Biochemist: What surface does the minibinder cover on our target, the ADF-H domain-containing protein from Neoheterodontei?

Structural biologist: Helical stretches near the N-terminus, a helix further along the chain, and the neighbouring strands and loops. The structures are models, and each verdict on binding comes from computation rather than measurement.

Biochemist: The target sequence is: MNIWKHGMLEDLMLNQPCIMSSGVLVKDECTQVFEEIKIGHKYSYIIYKIAKDNKLIEVDCVGKLGESYDNFVEKLIQAGNNKEGRYAVVDCLYDKTKASKLVFIMWLPDDQLGIKQKMLYTSSKRALREKLNGIAKELQCNDTDDLAWSSIVEKCSSKYD

The 64-residue, three-helix binder starts as: QPSPEEARFFIAYLLYVVEQAREKGMGKKKMRRRLREALKEGEKYRGNRKARRAMKALEKLIQQ

The predicted pose of the binder on its target:
Amino acid sequence: MNIWKHGMLEDLMLNQPCIMSSGVLVKDECTQVFEEIKIGHKYSYIIYKIAKDNKLIEVDCVGKLGESYDNFVEKLIQAGNNKEGRYAVVDCLYDKTKASKLVFIMWLPDDQLGIKQKMLYTSSKRALREKLNGIAKELQCNDTDDLAWSSIVEKCSSKYD
Amino acid sequence: QPSPEEARFFIAYLLYVVEQAREKGMGKKKMRRRLREALKEGEKYRGNRKARRAMKALEKLIQQ
């Protein structure tokens, strides 16, 4: 929409040169585990979180090869039940004849999160994403319908959204 | 009292909401509703000068 590009962006951008960084740091393990899934194919997924002090992104857990996708979704549901967002990387092997695609998910369950969690995860995403080279698709998921495997596969398989 | 750091995070969140509305192809009415919700969520950040300026800019855009 063209009406929201002018004036507003100038006001928000001109005096906020540090908007691009929340100051949240990325723990070295986050990058190490990502290389293990990307190159080593060691995991089916990674879940990242922002630590309770709100200053560090760390690995929350990883999924073993062959672990069900439902287990992944349940872990994100549990985080939302605790009023917390998450980031995740999922190895999308939807077509056995093609190479896998890594999908980055920002999990922000709208009905459960307060604005502080939404602000924290949205402003910190870039710090993590800059260290994760090779993500094929990036998705924001806001409810369990967004997490449905069919939904993820549809987005992974589309080149012409 | 929101810290300058929290106010900076809120401004970044407003930019993200605007960008997501554009990327998802929201119509003007749906986008305005989404922006009003974000402004309401962050009402306490009006105490910060830069956040207040960003919020007022969004409010002008919504009124168009």

What does Y16N/K56Q do to the binder?

Structural biologist: This mutant is predicted to bind much more tightly and becomes the incumbent. The starting design has no reliable placement, but now Asn16 in helix 1 rests against target Thr122 and hydrogen-bonds to Gln140. Binder Gln56, in helix 3, makes no lasting contact. A compact amide may fit better than tyrosine, though neither mutation is tested alone.

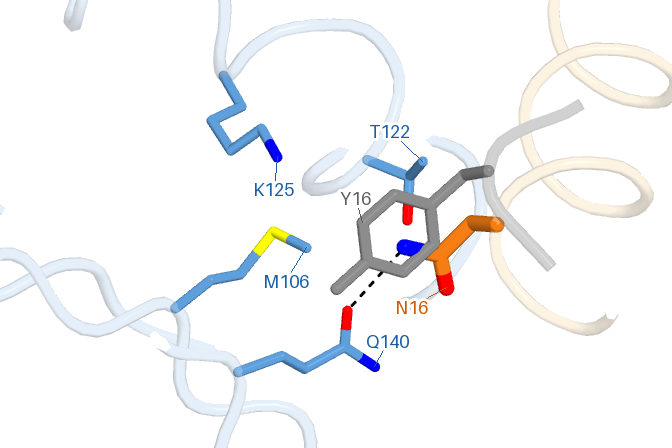
Y16N beside target Thr122 and Gln140, with the old side chain gray, the new orange and target residues blue. Only one of the repeated predictions is pictured each time, with dashes for its possible hydrogen bonds; the description keeps to bonds found in a majority of the models.

Biochemist: And Y13F/Q20L?

Structural biologist: It is predicted to bind much more weakly and is dropped. Position 13 still lies against target Ile115, Lys118 and Met119, and position 20 against Gln140, but binder Lys24 loses its hydrogen bond to target Asn142. Both mutations remove polar groups beside polar target residues, which may be the cost.

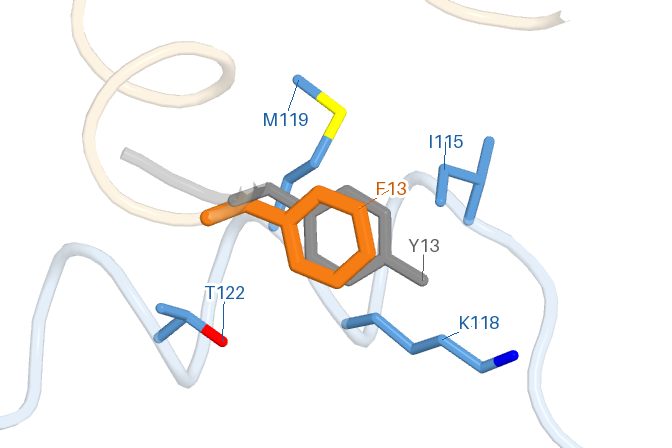
Y13F with target Ile115, Lys118 and Met119.

Biochemist: What about A57L, in helix 3?

Structural biologist: Predicted binding is about the same, so alanine stays. The larger side chain trades target Leu9 for Leu12, one hydrophobic partner for another.

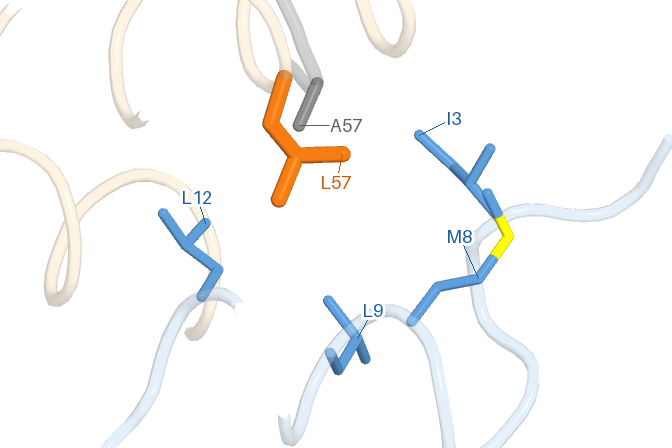
A57L near target Leu9 and Leu12.

Biochemist: How does K24G fare?

Structural biologist: The mutant is predicted to bind more weakly, so helix 1 keeps Lys24. That lysine hydrogen-bonds to the target's Gln140 backbone and Asn142, and forms a salt bridge with Asp146. Glycine loses all of this and may also loosen the helix.

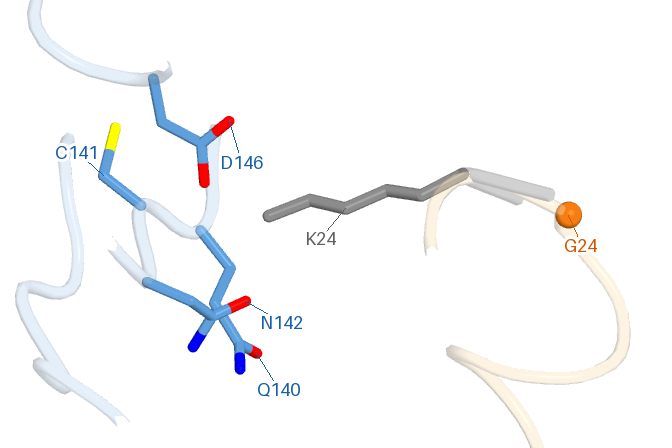
K24G with target Gln140, Asn142 and Asp146.

Biochemist: And E37Q, in helix 2?

Structural biologist: Predicted to bind more tightly, it becomes the incumbent. Glutamate touches target Ile115 and pairs with Lys118, whereas glutamine hydrogen-bonds to the backbone of target Asp110, something its amide can do as a donor. The binder also shifts, bringing its Phe10 onto target Ile115 and its Leu15 onto target Leu12 and Gln16, while its Lys24 releases Asn142 and Asp146. The gain may reflect that whole rearrangement.

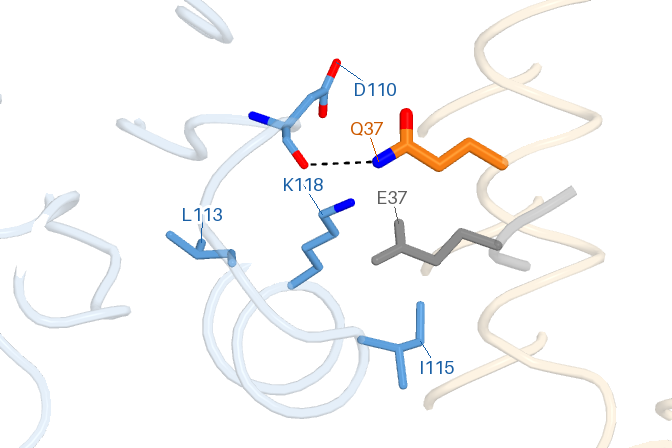
E37Q among target Asp110, Ile115 and Lys118.

Biochemist: What happens with M31L/E41H?

Structural biologist: It is predicted to bind far more weakly, and neither helix 2 mutation is kept. Leu31 loses methionine's contact with target Trp4. His41 still touches target Ile115 but lacks glutamate's salt bridge to Lys118. Either loss could matter.

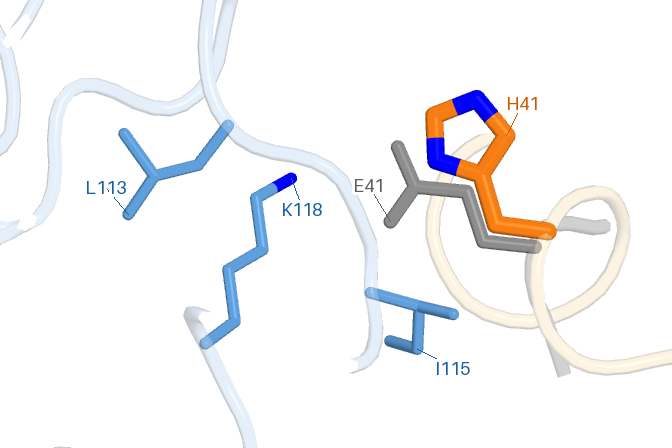
E41H beside target Ile115 and Lys118.

Biochemist: And E41R/L61V?

Structural biologist: This too is predicted to bind much more weakly and is discarded. Arg41 hydrogen-bonds to the target's Leu113 backbone, but puts positive charge beside Lys118, plausibly turning attraction into repulsion. In helix 3, Val61 keeps target Ile3 while exchanging Trp4 and Met8 for Leu9.

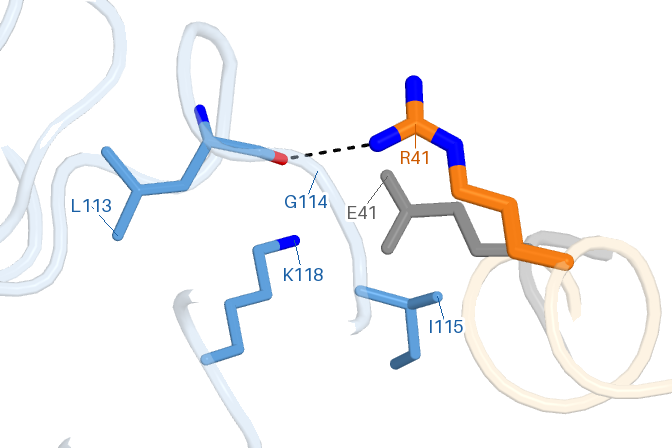
E41R with target Leu113, Ile115 and Lys118.

Biochemist: What of L15R/E41F?

Structural biologist: The incumbent stays, since this mutant is predicted to bind more weakly. In a shifted pose, position 15 leaves target Leu12 and Gln16 for Met13. Phe41 lies against target Ile115, Lys116 and Met119 but cannot form the Lys118 salt bridge. Each of these Glu41 replacements loses that bridge, suggesting it matters, though each has a companion mutation.

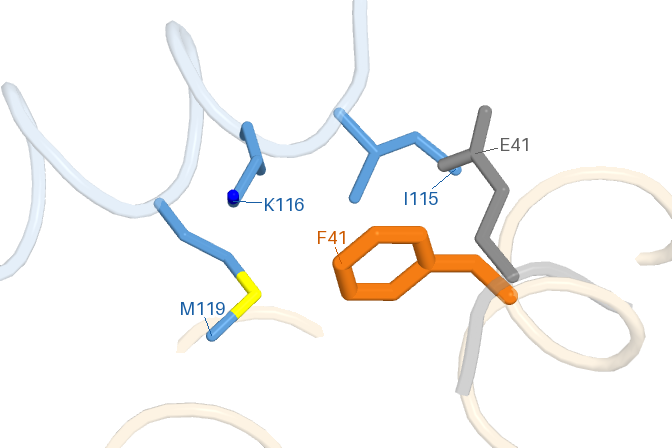
E41F near target Ile115, Lys116 and Met119, with the old binder laid onto the new pose.

Biochemist: How about F9M/Q37R?

Structural biologist: That is predicted to bind more tightly, and both mutations carry forward. Flexible Met9 in helix 1 keeps target Ser22, Met119 and Ser123, and swaps Ser21 for Leu120. Arg37 replaces the hydrogen bond to target Asp110 with a salt bridge to Asp111, and binder Lys24 regains its polar network. Better packing, charge pairing or both could be responsible.

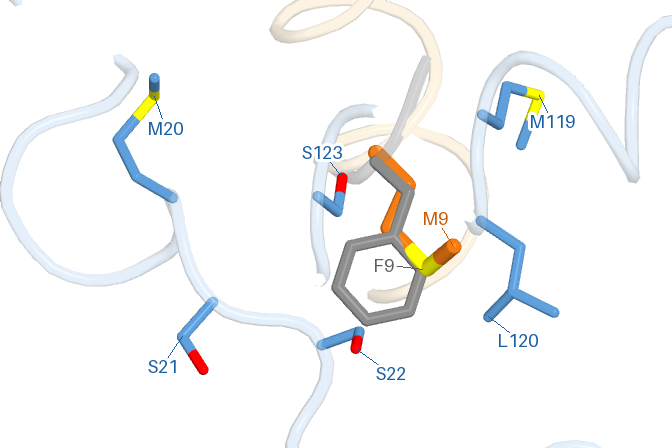
F9M among target Ser22, Met119, Leu120 and Ser123.

Biochemist: And V18I/R37E?

Structural biologist: Predicted binding hardly changes, so the incumbent stands. Position 18 in helix 1 loses target Leu9. The binder shifts, and Glu37 pairs with target Lys118 where arginine paired with Asp111. Having partners of either charge nearby may explain why the reversal is tolerated.

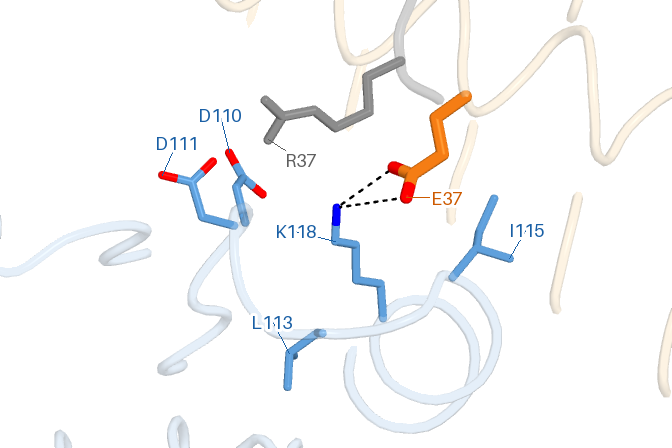
R37E with target Asp111, Ile115 and Lys118.

Biochemist: What does E5S/L61A do?

Structural biologist: It is predicted to bind about as tightly and is not adopted. Glu5 in helix 1 only grazes target Ser22, so serine has little to lose, and Ala61 still reaches target Ile3.

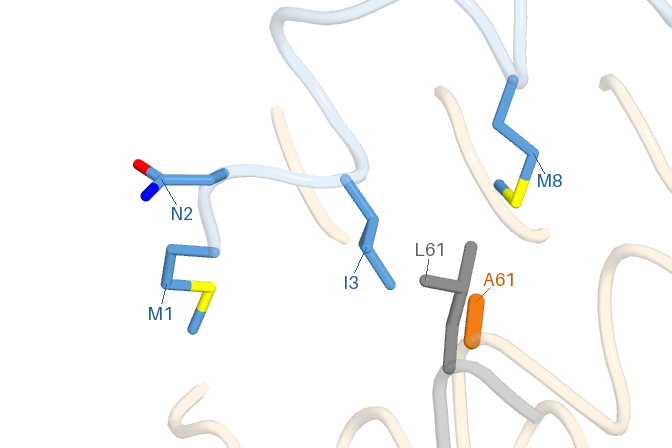
L61A near target Ile3 and Met8.

Biochemist: And K50R?

Structural biologist: The prediction is essentially unchanged, and Lys50 remains in helix 3. Lysine has no stable partner here, while arginine touches and hydrogen-bonds to target Gln16. Such a bond may do little more than replace one with water.

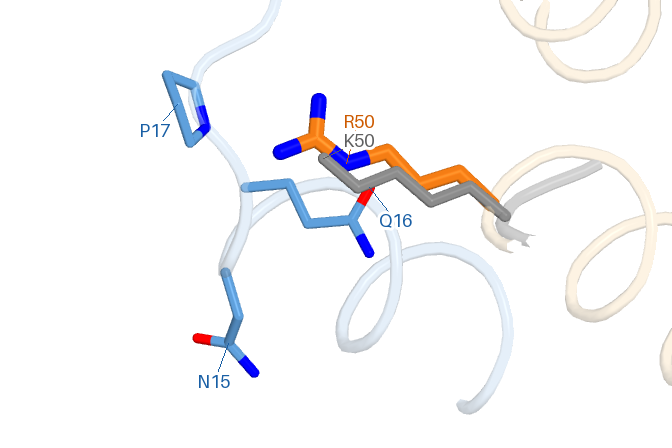
K50R beside target Gln16.

Biochemist: What about K29A/L61Y?

Structural biologist: Predicted binding is again similar, so neither is kept. Position 29 in helix 2 has no steady contact either way. Tyr61 keeps target Ile3, hydrogen-bonds to its backbone and adds His6 and Met8. The contacts don't explain why this brings no gain.

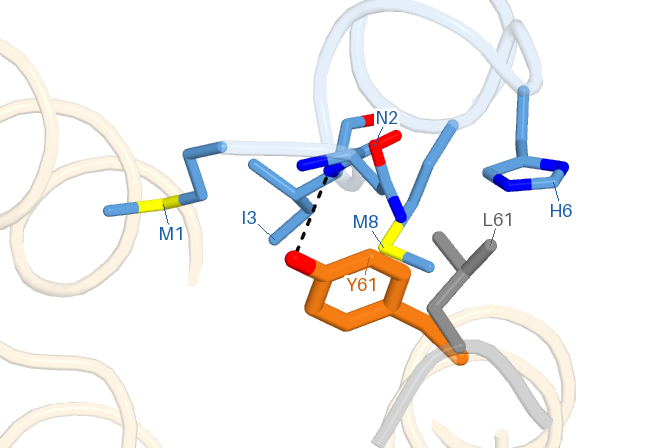
L61Y with target Ile3, His6 and Met8.

Biochemist: How does F10Y/N16H compare?

Structural biologist: It is predicted to bind about as well as the incumbent, which stays. Tyr10 covers target Ile115 and Met119 as phenylalanine does. His16 preserves asparagine's contact with target Thr122 and hydrogen bond to Gln140, so either polar side chain seems to serve.

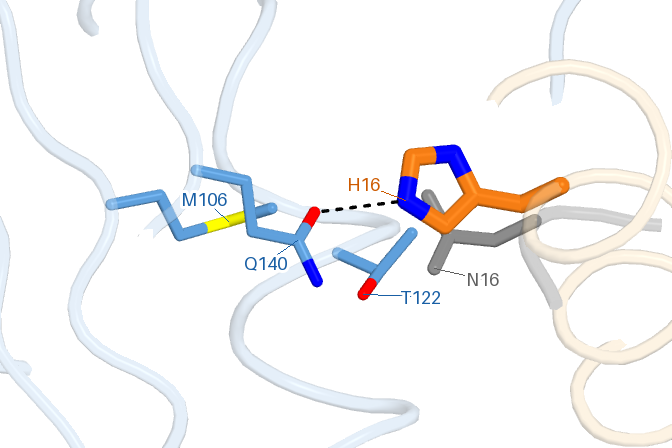
N16H beside target Thr122 and Gln140.

Biochemist: And L15K?

Structural biologist: Modelled binding holds level, and Leu15 is retained. Leucine sits against target Met13 and Gln16, while lysine merely brushes those and Leu14. That packing apparently contributes little.

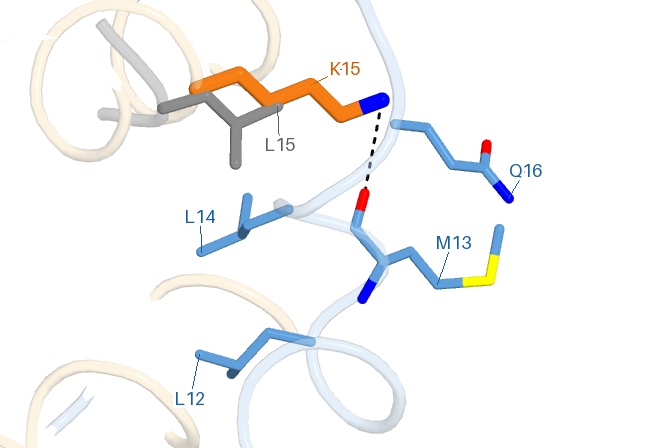
L15K near target Met13, Leu14 and Gln16.

Biochemist: What happens with F10M/A57L?

Structural biologist: This mutant is predicted to bind more tightly and takes over as incumbent. Met10 keeps target Ile115 and Met119, and Leu57 reaches target Ile3 and Met8, where alanine had no stable contact. The pose shifts, and binder Lys30 pairs with target Asp143. A57L alone was neutral, but in an earlier background, so neither mutation can take sole credit.

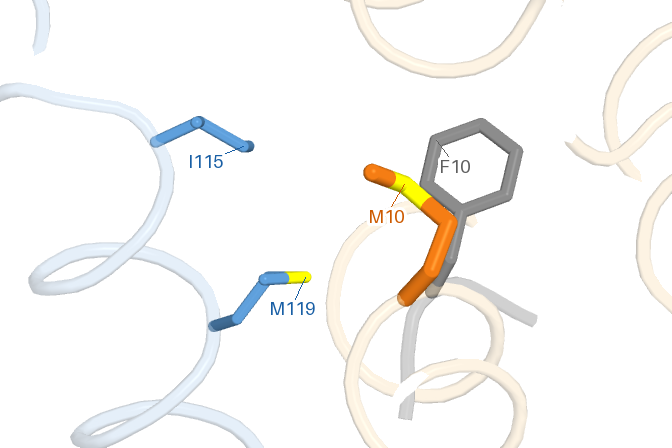
F10M with target Ile115 and Met119.

Biochemist: And M10L/I11R?

Structural biologist: It is predicted to bind more weakly and is set aside. Leu10 keeps target Met119 but loses Ile115, while position 11 gives up target Ile19 to hydrogen-bond with Gln16. Binder Lys24 also lets go of target Asn142 and Asp146. New salt bridges elsewhere apparently fail to compensate.

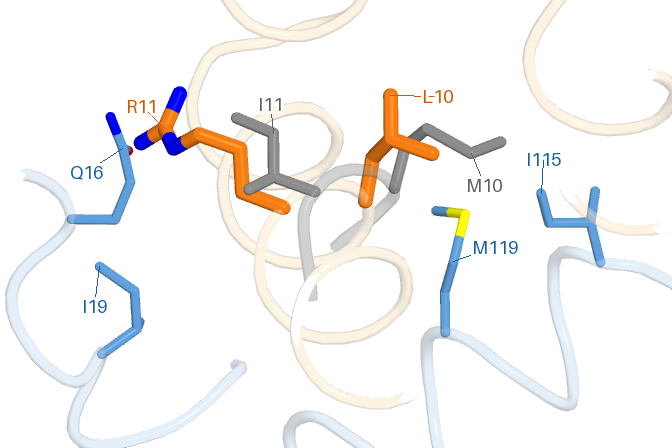
M10L/I11R with target Gln16, Ile19, Ile115 and Met119.

Biochemist: Which design is best overall?

Structural biologist: The one carrying F9M/F10M/Y16N/E37R/K56Q/A57L, which has a confidently modelled interface and is predicted to bind much more tightly than the start. Its sequence is: QPSPEEARMMIAYLLNVVEQAREKGMGKKKMRRRLRRALKEGEKYRGNRKARRAMQLLEKLIQQ

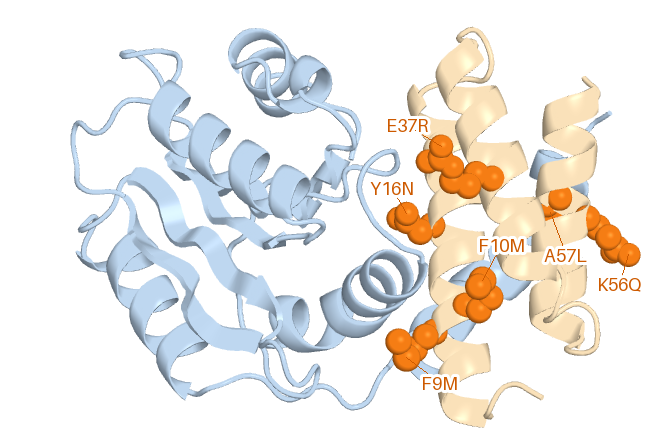
The whole final complex, target pale blue and binder pale orange, with side chains that differ from the start as orange spheres.

Biochemist: So what does this target want from a binder?

Structural biologist: The predictions favor a hydrophobic centre with polar partners around it. On helix 1, Met9, Met10 and Tyr13 cover the target's Ile115 and Met119 patch, and Ile11 meets target Ile19. Position 16 suits a modestly sized hydrogen-bonding side chain facing target Gln140, and position 24 a lysine within reach of target Asn142 and Asp146.

On helix 2, basic residues at 30, 33, 34 and 37 face the target's Asp110, Asp111 and Asp143, although 37 tolerates either charge. Position 41 appears to prefer glutamate, opposite target Lys118. On helix 3, leucines at 57 and 61 cover the area around target Ile3, with latitude in size at 61.

The predictions argue against glycine at 24. Less certainly, because those mutations come in pairs, they disfavor replacing Glu41, removing the polar groups at 13 and 20, or giving up hydrophobic contact at 10 and 11. Extra contacts at the rim, as at 50 and 61, do not by themselves promise tighter predicted binding.